# Reading a minibinder's interface with a polyhydroxyalkanoic acid system protein

Target sequence: MADIEISRSHSLGTSGARTAVEKVASKLHEKLNVDTEWQGDTLHFEGNGANGNIEVKEQHVYLALNLNFVLKSMKGWIRNEAEKYLDKYLAQASA

Starting binder sequence: NNGGSEEEEEEEEREEEIEDLKDMIRFFKRMVSNLKRMKKELERKIRAAGGGSRRSFLMSRYLYVRSPLRMWRYKIKKAKKRLAEVEAQ

Modelled complex:
């Protein structure tokens, strides 16, 4: 359904994964100027042609991202960036 | 034997900021390149279009692609300025 859907497992628990996801949110804000807001354990983001969320669970995170026609033309690049930041910050929190 | 010194920790933080800024510049440059490519393609389509609703549709997409270019170029300029400042420290 969403233009980009990424799933990752982790062993951080909900609290640890929220910390990692906040760092991902910071990168999204810096690069795409999206605004972010937590609603429960789901981080929502919207702005500049992108909107979506990152749902945090005890052992998983799920990222969903919708893109306007400009960002869709860069979908593969944006997916790789999102995967890079998710993997980086989940690994940092696990160390 | 000197792991964890304050000077070494500060240099590691500086190097990480440099890498983050370079990563951001690469992303911003990719966005500008993509928008420029889309802009040129739309310009060609507009020149080939007759009139009416197809031309109007292409023009609105063209303006949507063209208008953020200044903002993205400014982001590149700002990030490059910050990178130069950090590298000079």
């Amino acid at each position: 359904m969403a233009d980009i859907e990424i799933s990752r497992s982790h062993s951080l628990g909900t609290s640890g994964a929220r910390t990692a996801v906040e760092k991902v949110a910071s990168k999204l804000h810096e690069k795409l100027n999206v605004d972010t807001e937590w609603q429960g354990d789901t981080l929502h983001f919207e702005g500049n042609g992108a909107n979506g969320n990152i749902e945090v669970k005890e052992q998983h995170v799920y990222l969903a991202l919708n893109l306007n026609f400009v960002l869709k033309s860069m979908k593969g690049w944006i997916r790789n960036e999102a995967e890079k930041y998710l993997d980086k910050y989940l690994a940092q929190a696990s160390a | 034997n000197n792991g964890g010194s304050e000077e070494e920790e500060e240099e590691e933080e500086r190097e990480e900021e440099i890498e983050d800024l370079k990563d951001m510049i690469r992303f911003f440059k990719r966005m500008v390149s993509n928008l420029k490519r889309m802009k040129k393609e739309l310009e060609r389509k507009i020149r080939a279009a007759g009139g009416g609703s197809r031309r109007s549709f292409l023009m609105s997409r063209y303006l949507y692609v063209r208008s953020p270019l200044r903002m993205w170029r400014y982001k590149i300029k700002k990030a490059k300025k910050r990178l130069a400042e950090v590298e000079a420290q």

The target is a polyhydroxyalkanoic acid system protein from the Bacteroidota/Chlorobiota group, and the binder is an 89-residue minibinder. Every structure and outcome here is a computational prediction, and none comes from an experiment.

The site on the target has a hydrophobic stretch made of F69, V70, L71, M74, W77 and L32. Charged residues, including K27, E30, K31, E81 and K84, border it, as do the polar N33, N48 and N68.

The binder's first helix meets the target's lysines with D20 and D23, then lays M24, F27, F28, M31, L35 and M38 along the site. Its second helix gathers R61, Y64 and V65 around target F69. Each trial applies one or two replacements to the best design so far.

## Trial 1: N34F and R37Y

In terms of predicted binding, N34F with R37Y is a step backward from the starting design. On the first helix, binder N34 hydrogen-bonds to target S73 and rests against M74. Phenylalanine touches both and adds target V70, but cannot form the hydrogen bond. Binder R37 only grazes S73, and tyrosine there finds no lasting partner. The lost bond may outweigh the added packing, though either replacement could be responsible. Neither is kept.

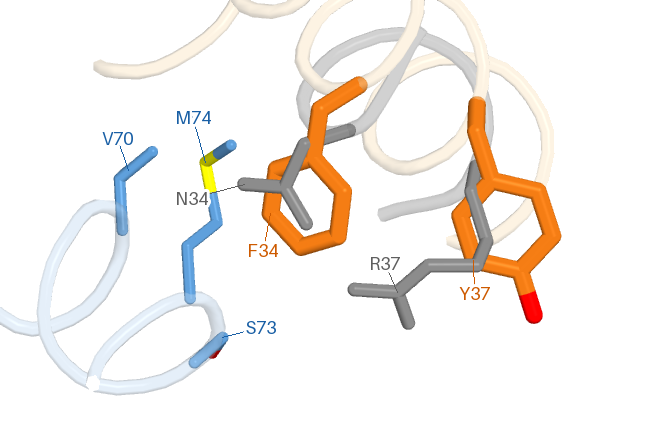
N34F and R37Y near target V70, S73 and M74, with old side chains in gray, new ones in orange and target residues in blue. The close-ups each come from a single predicted structure, whose polar contacts are dashed; the text goes by what most predictions agree on, which may be fewer bonds.

## Trial 2: F27L and R37Y

Modelling F27L with R37Y suggests much poorer binding, and the starting design stays. The ring of binder F27 lies against target K31, L32, W77 and E81, while the smaller leucine reaches only K31 and W77. Binder Y37 again makes no stable contact. Since the previous trial shares R37Y and loses less, the missing ring is the likelier cause of this larger drop.

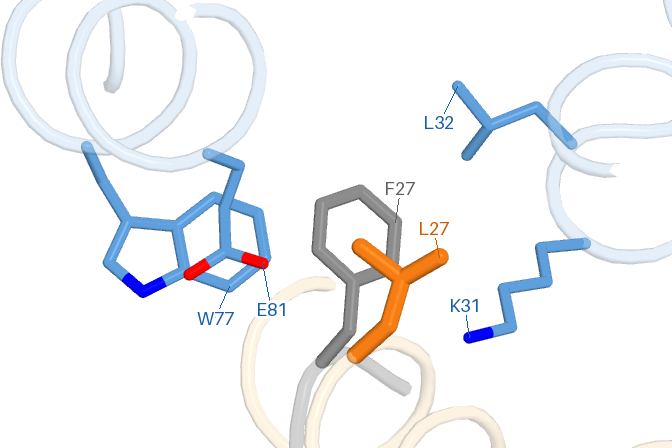
F27L beside target K31, L32, W77 and E81.

## Trial 3: F27I and L35F

If F27I and L35F go in, the starting design is predicted to remain the better binder by far. Isoleucine at binder position 27 retains only target W77. Two turns along the helix, phenylalanine at 35 touches target V70 just as leucine does. The visible loss is at 27, suggesting that a hydrophobic side chain also needs reach and a suitable shape there.

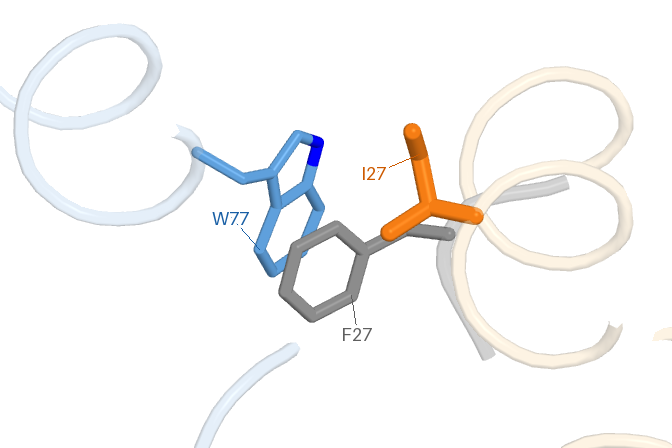
F27I beside target W77, with the old binder laid onto the new pose.

## Trial 4: M24L and W72Y

With M24L and W72Y in place, binding is expected to increase over the starting design. Binder M24 contacts target E30, and leucine keeps that contact while adding K31, whose long side chain offers a partly nonpolar surface. On the second helix, binder W72 only brushes K31, whereas tyrosine hydrogen-bonds to its backbone. Either new contact could explain the gain, and both replacements carry forward.

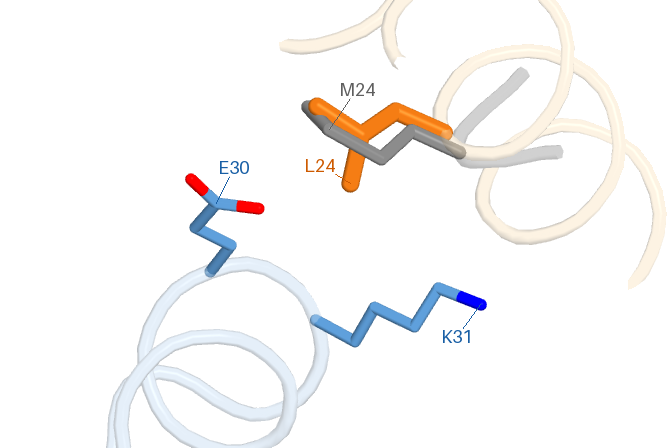
M24L beside target E30 and K31.

## Trial 5: D23R and R30Y

For computed binding, D23R with R30Y is a long step back from the best design so far. Binder D23 forms salt bridges with target K31 and K84 and a hydrogen bond with Y85, despite sitting near the negative E81. Arginine gives up these bonds and brings its positive charge close to target K88. Tyrosine at binder position 30 keeps target W77 and adds M74, so the charge reversal looks the more damaging change. Both are dropped.

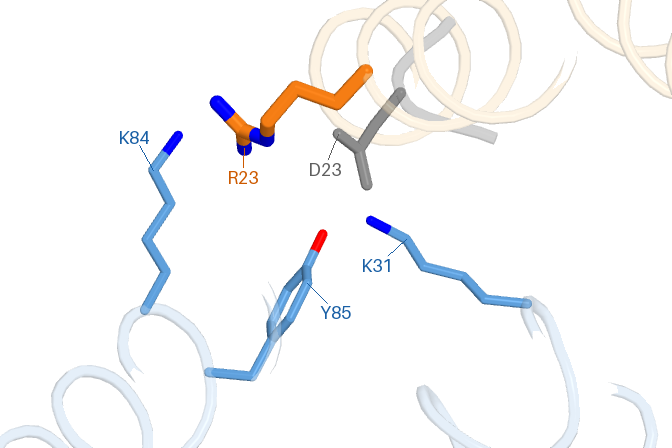
D23R beside target K31, K84 and Y85.

## Trial 6: F28Y and M31L

The prediction for F28Y with M31L points to poorer binding, so the pair is set aside. Binder F28 now only skims target E30 and K31, and tyrosine gains a hydrogen bond to the E30 backbone. Binder M31, however, spans target L71 and M74, and leucine holds only M74. On the second helix, binder Y64 also loses its hydrogen bond to target N68 and its contact with V70. These losses plausibly outweigh the new bond.

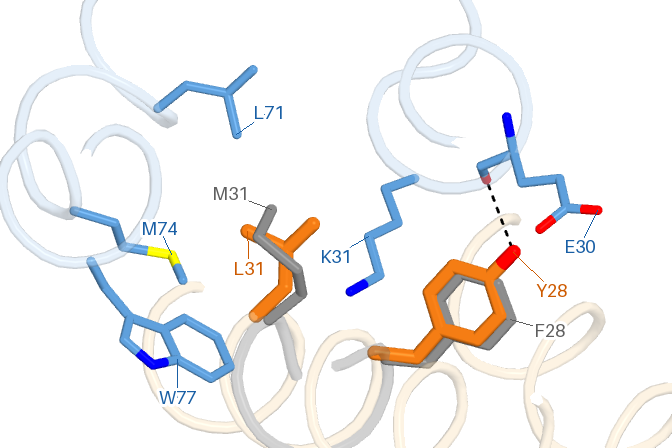
M31L and F28Y among target E30, K31, L71, M74 and W77.

## Trial 7: M31I

If M31I is made alone, the best design so far is expected to stay ahead as a binder. Isoleucine touches target L71 and M74 as methionine does, yet binder Y64 again lets go of target N68 and V70. Leucine and isoleucine are both branched, so one reading is that flexible, unbranched methionine lets the two helices settle more comfortably against the target.

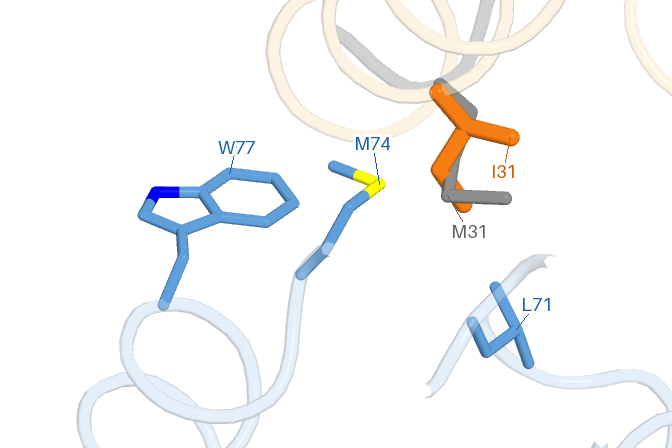
M31I beside target L71, M74 and W77.

## Trial 8: S60G

Once S60G is introduced, binding is expected to stay about level with the best design so far. Neither serine nor glycine makes a lasting target contact from this position on the binder's second helix, which fits the lack of change. Serine stays.

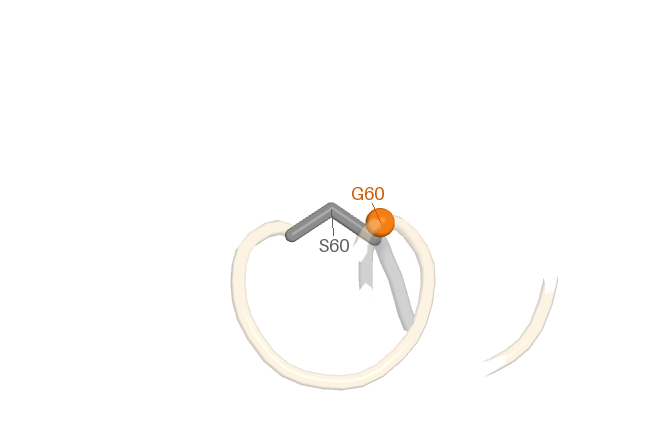
S60G on the binder, with no target residue close enough to draw.

## Trial 9: M38V

In terms of predicted binding, M38V is neither a clear gain nor a clear loss, and it is not adopted. Binder M38 lies against target F69 and V70, and the shorter valine keeps only F69. The missing contact may be dispensable because binder L35 and Y64 also cover V70.

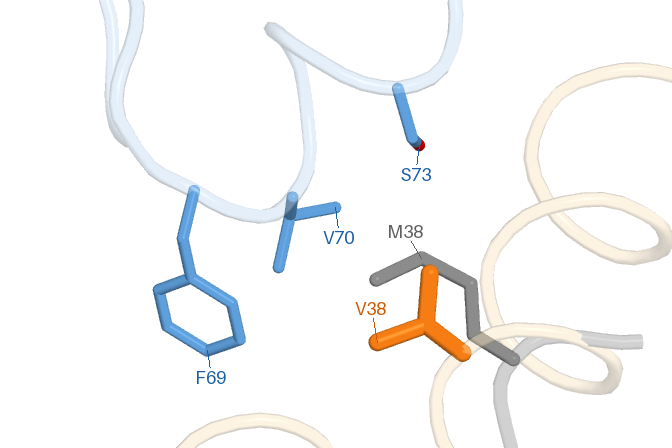
M38V beside target F69, V70 and S73.

## Trial 10: M31N and Y64L

Modelling M31N with Y64L suggests far weaker binding, and neither is kept. Asparagine at binder position 31 loses target L71 and puts a polar amide against the nonpolar M74. Leucine at 64 retains target F69 but gives up V70 and, lacking a hydroxyl, the hydrogen bond to N68. Both helices lose contacts at once, so the cost cannot be assigned to one replacement.

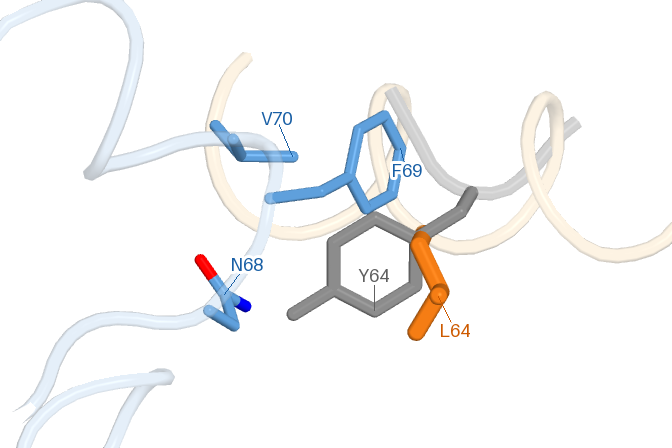
Y64L beside target N68, F69 and V70.

## Trial 11: F27M and L35F

If F27M and L35F go ahead, the best design so far keeps a wide lead in predicted binding. Methionine at binder position 27 holds target K31 and W77 but misses L32 and E81. Phenylalanine at 35 keeps target V70 and adds M74. Elsewhere, binder M31 slips off target L71, and binder Y64 off target N68 and V70. The extra packing at 35 appears unable to offset so much disruption.

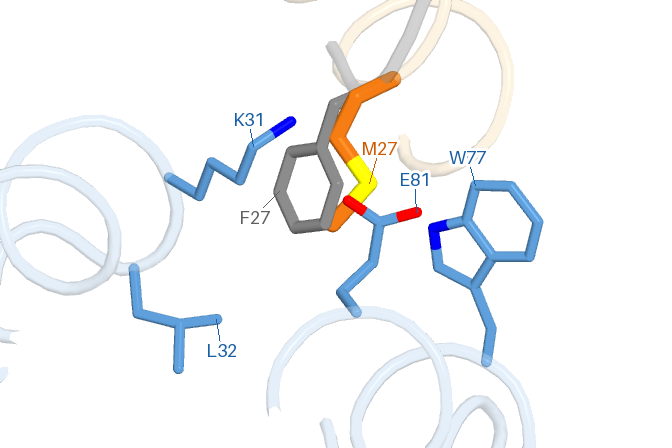
F27M beside target K31, L32, W77 and E81.

## Trial 12: L35M and M38Y

With L35M and M38Y together, binding is expected to hold roughly steady, and the design is left as it is. Methionine at binder position 35 preserves leucine's contact with target V70. Tyrosine at 38, like valine earlier, keeps target F69 and loses V70, while binder V65 loses F69. This end of the interface seems to tolerate some repacking.

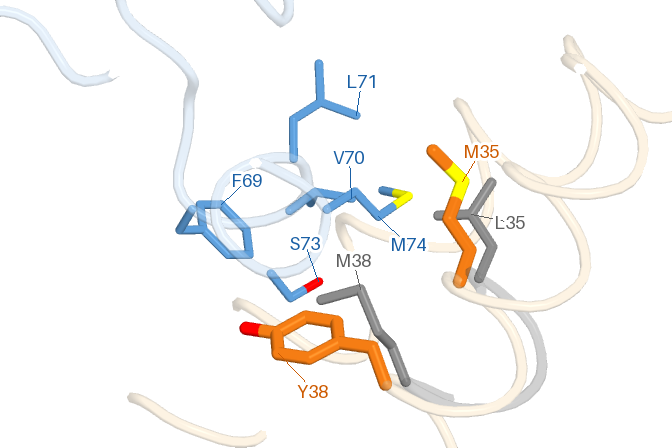
M38Y and L35M among target F69, V70, L71, S73 and M74.

## Trial 13: P68Q

For predicted binding, P68Q is an improvement over the best design so far, and it carries forward. Binder P68 has no stable target contact, and glutamine only grazes target N48, so contacts do little to explain the gain. Proline lacks the backbone NH that helical hydrogen bonding needs, and removing it may let the second helix take a more favorable shape.

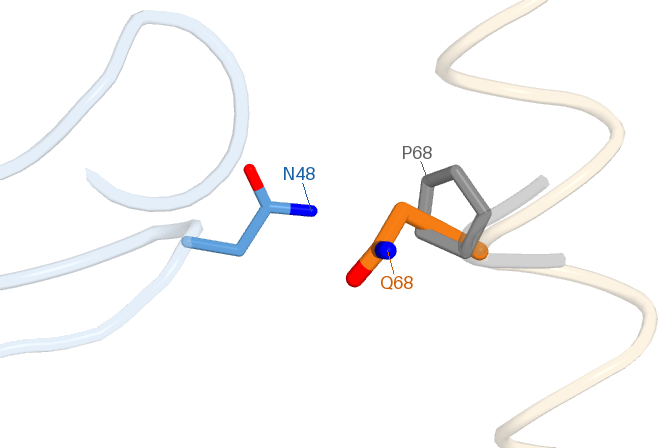
P68Q beside target N48.

## Trial 14: F27M and V65L

The prediction for F27M with V65L is much poorer binding, so both are discarded. Binder F27 by now touches target I78 as well as K31, L32, W77 and E81, and methionine keeps only K31 and W77. Leucine at 65 meets target F69 as valine does. Binder Q68, M71 and Y72 gain contacts with target N48, while Y72 loses its bond to the K31 backbone. Those gains apparently cannot make up for the losses.

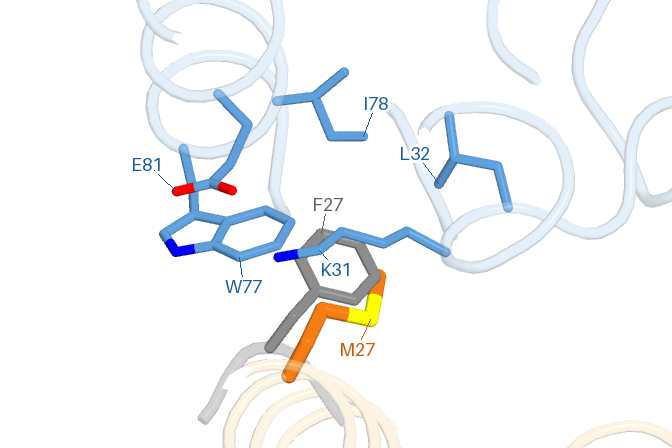
F27M beside target K31, L32, W77, I78 and E81.

## Trial 15: D23N and Y64V

If D23N and Y64V are made, the best design so far is predicted to remain the better binder. Asparagine at binder position 23 hydrogen-bonds to target K31 and Y85 but cannot form salt bridges. Valine at 64 keeps target F69 and loses N48, N68 and V70. New packing from binder F28, M71 and K75 does not rescue the pair. The drop is milder than with D23R, as might be expected from removing a charge instead of reversing it, though the accompanying replacements differ.

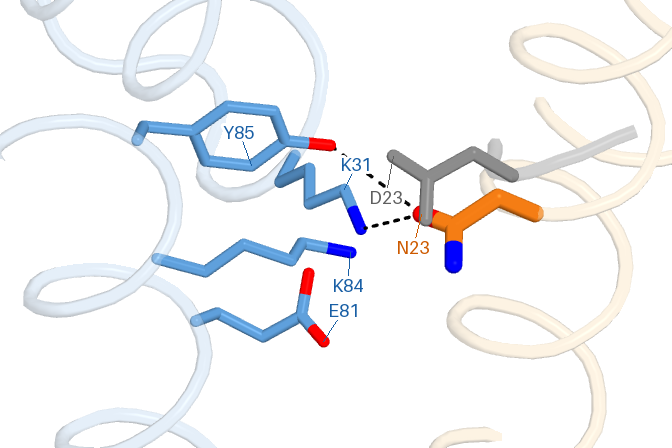
D23N beside target K31, E81, K84 and Y85.

## Trial 16: F27A and L35E

Once F27A and L35E are introduced, binding is expected to fall sharply, and neither is retained. The variant cannot be placed reliably on the target, so its contacts are unknown. Alanine removes the ring that lies among target L32, W77 and I78, and glutamate puts a charge where leucine meets target V70. Both plausibly undermine the hydrophobic interface.

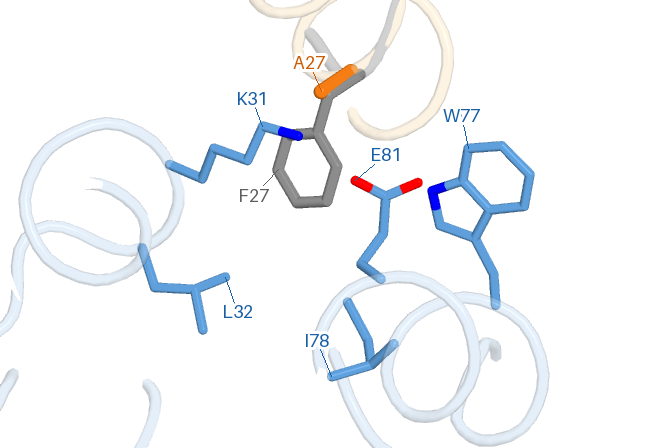
F27A beside target K31, L32, W77, I78 and E81, with the variant laid onto the earlier design's pose.

## The final design

The best design overall carries M24L, P68Q and W72Y. Its predicted binding is far better than the starting design's, and its interface is modelled with confidence.

Final binder sequence: NNGGSEEEEEEEEREEEIEDLKDLIRFFKRMVSNLKRMKKELERKIRAAGGGSRRSFLMSRYLYVRSQLRMYRYKIKKAKKRLAEVEAQ

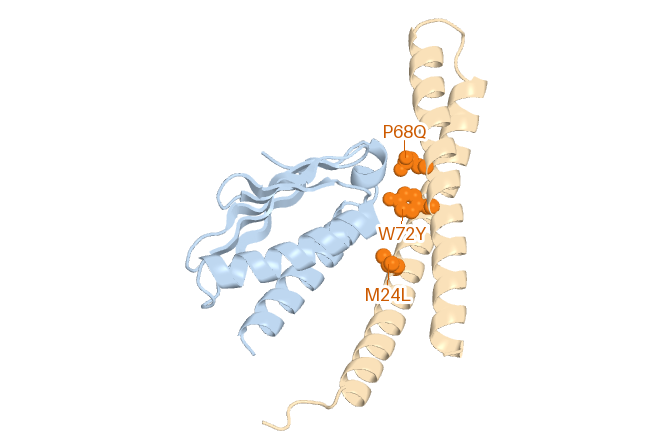
The whole final complex, with the target in pale blue, the binder in pale orange and the side chains changed by M24L, P68Q and W72Y as orange spheres.

## What this target wants from a binder

The predictions favor phenylalanine at binder position 27, against target K31, L32, W77, I78 and E81. Every variant lacking that ring fares far worse, although each also carries a second replacement. They favor methionine at 31, over target L71 and M74, and tyrosine at 64, which combines packing with a hydrogen bond to target N68.

At the charged border, the favored design pairs binder D23 with target K31 and K84, and the unvaried binder D20 with target K27. Binder L24 and Y72, tested only together, both engage K31, and glutamine is preferred to proline at binder position 68.

There is more freedom at binder position 38, which accepts valine or tyrosine, while 35 tolerates methionine and 60 glycine. The predictions argue against nonaromatic side chains at 27 or 64, branched or polar ones at 31, and losing the negative charge at 23. More tentatively, they discourage a charge at 35 or giving up the hydrogen bond from binder N34 to target S73.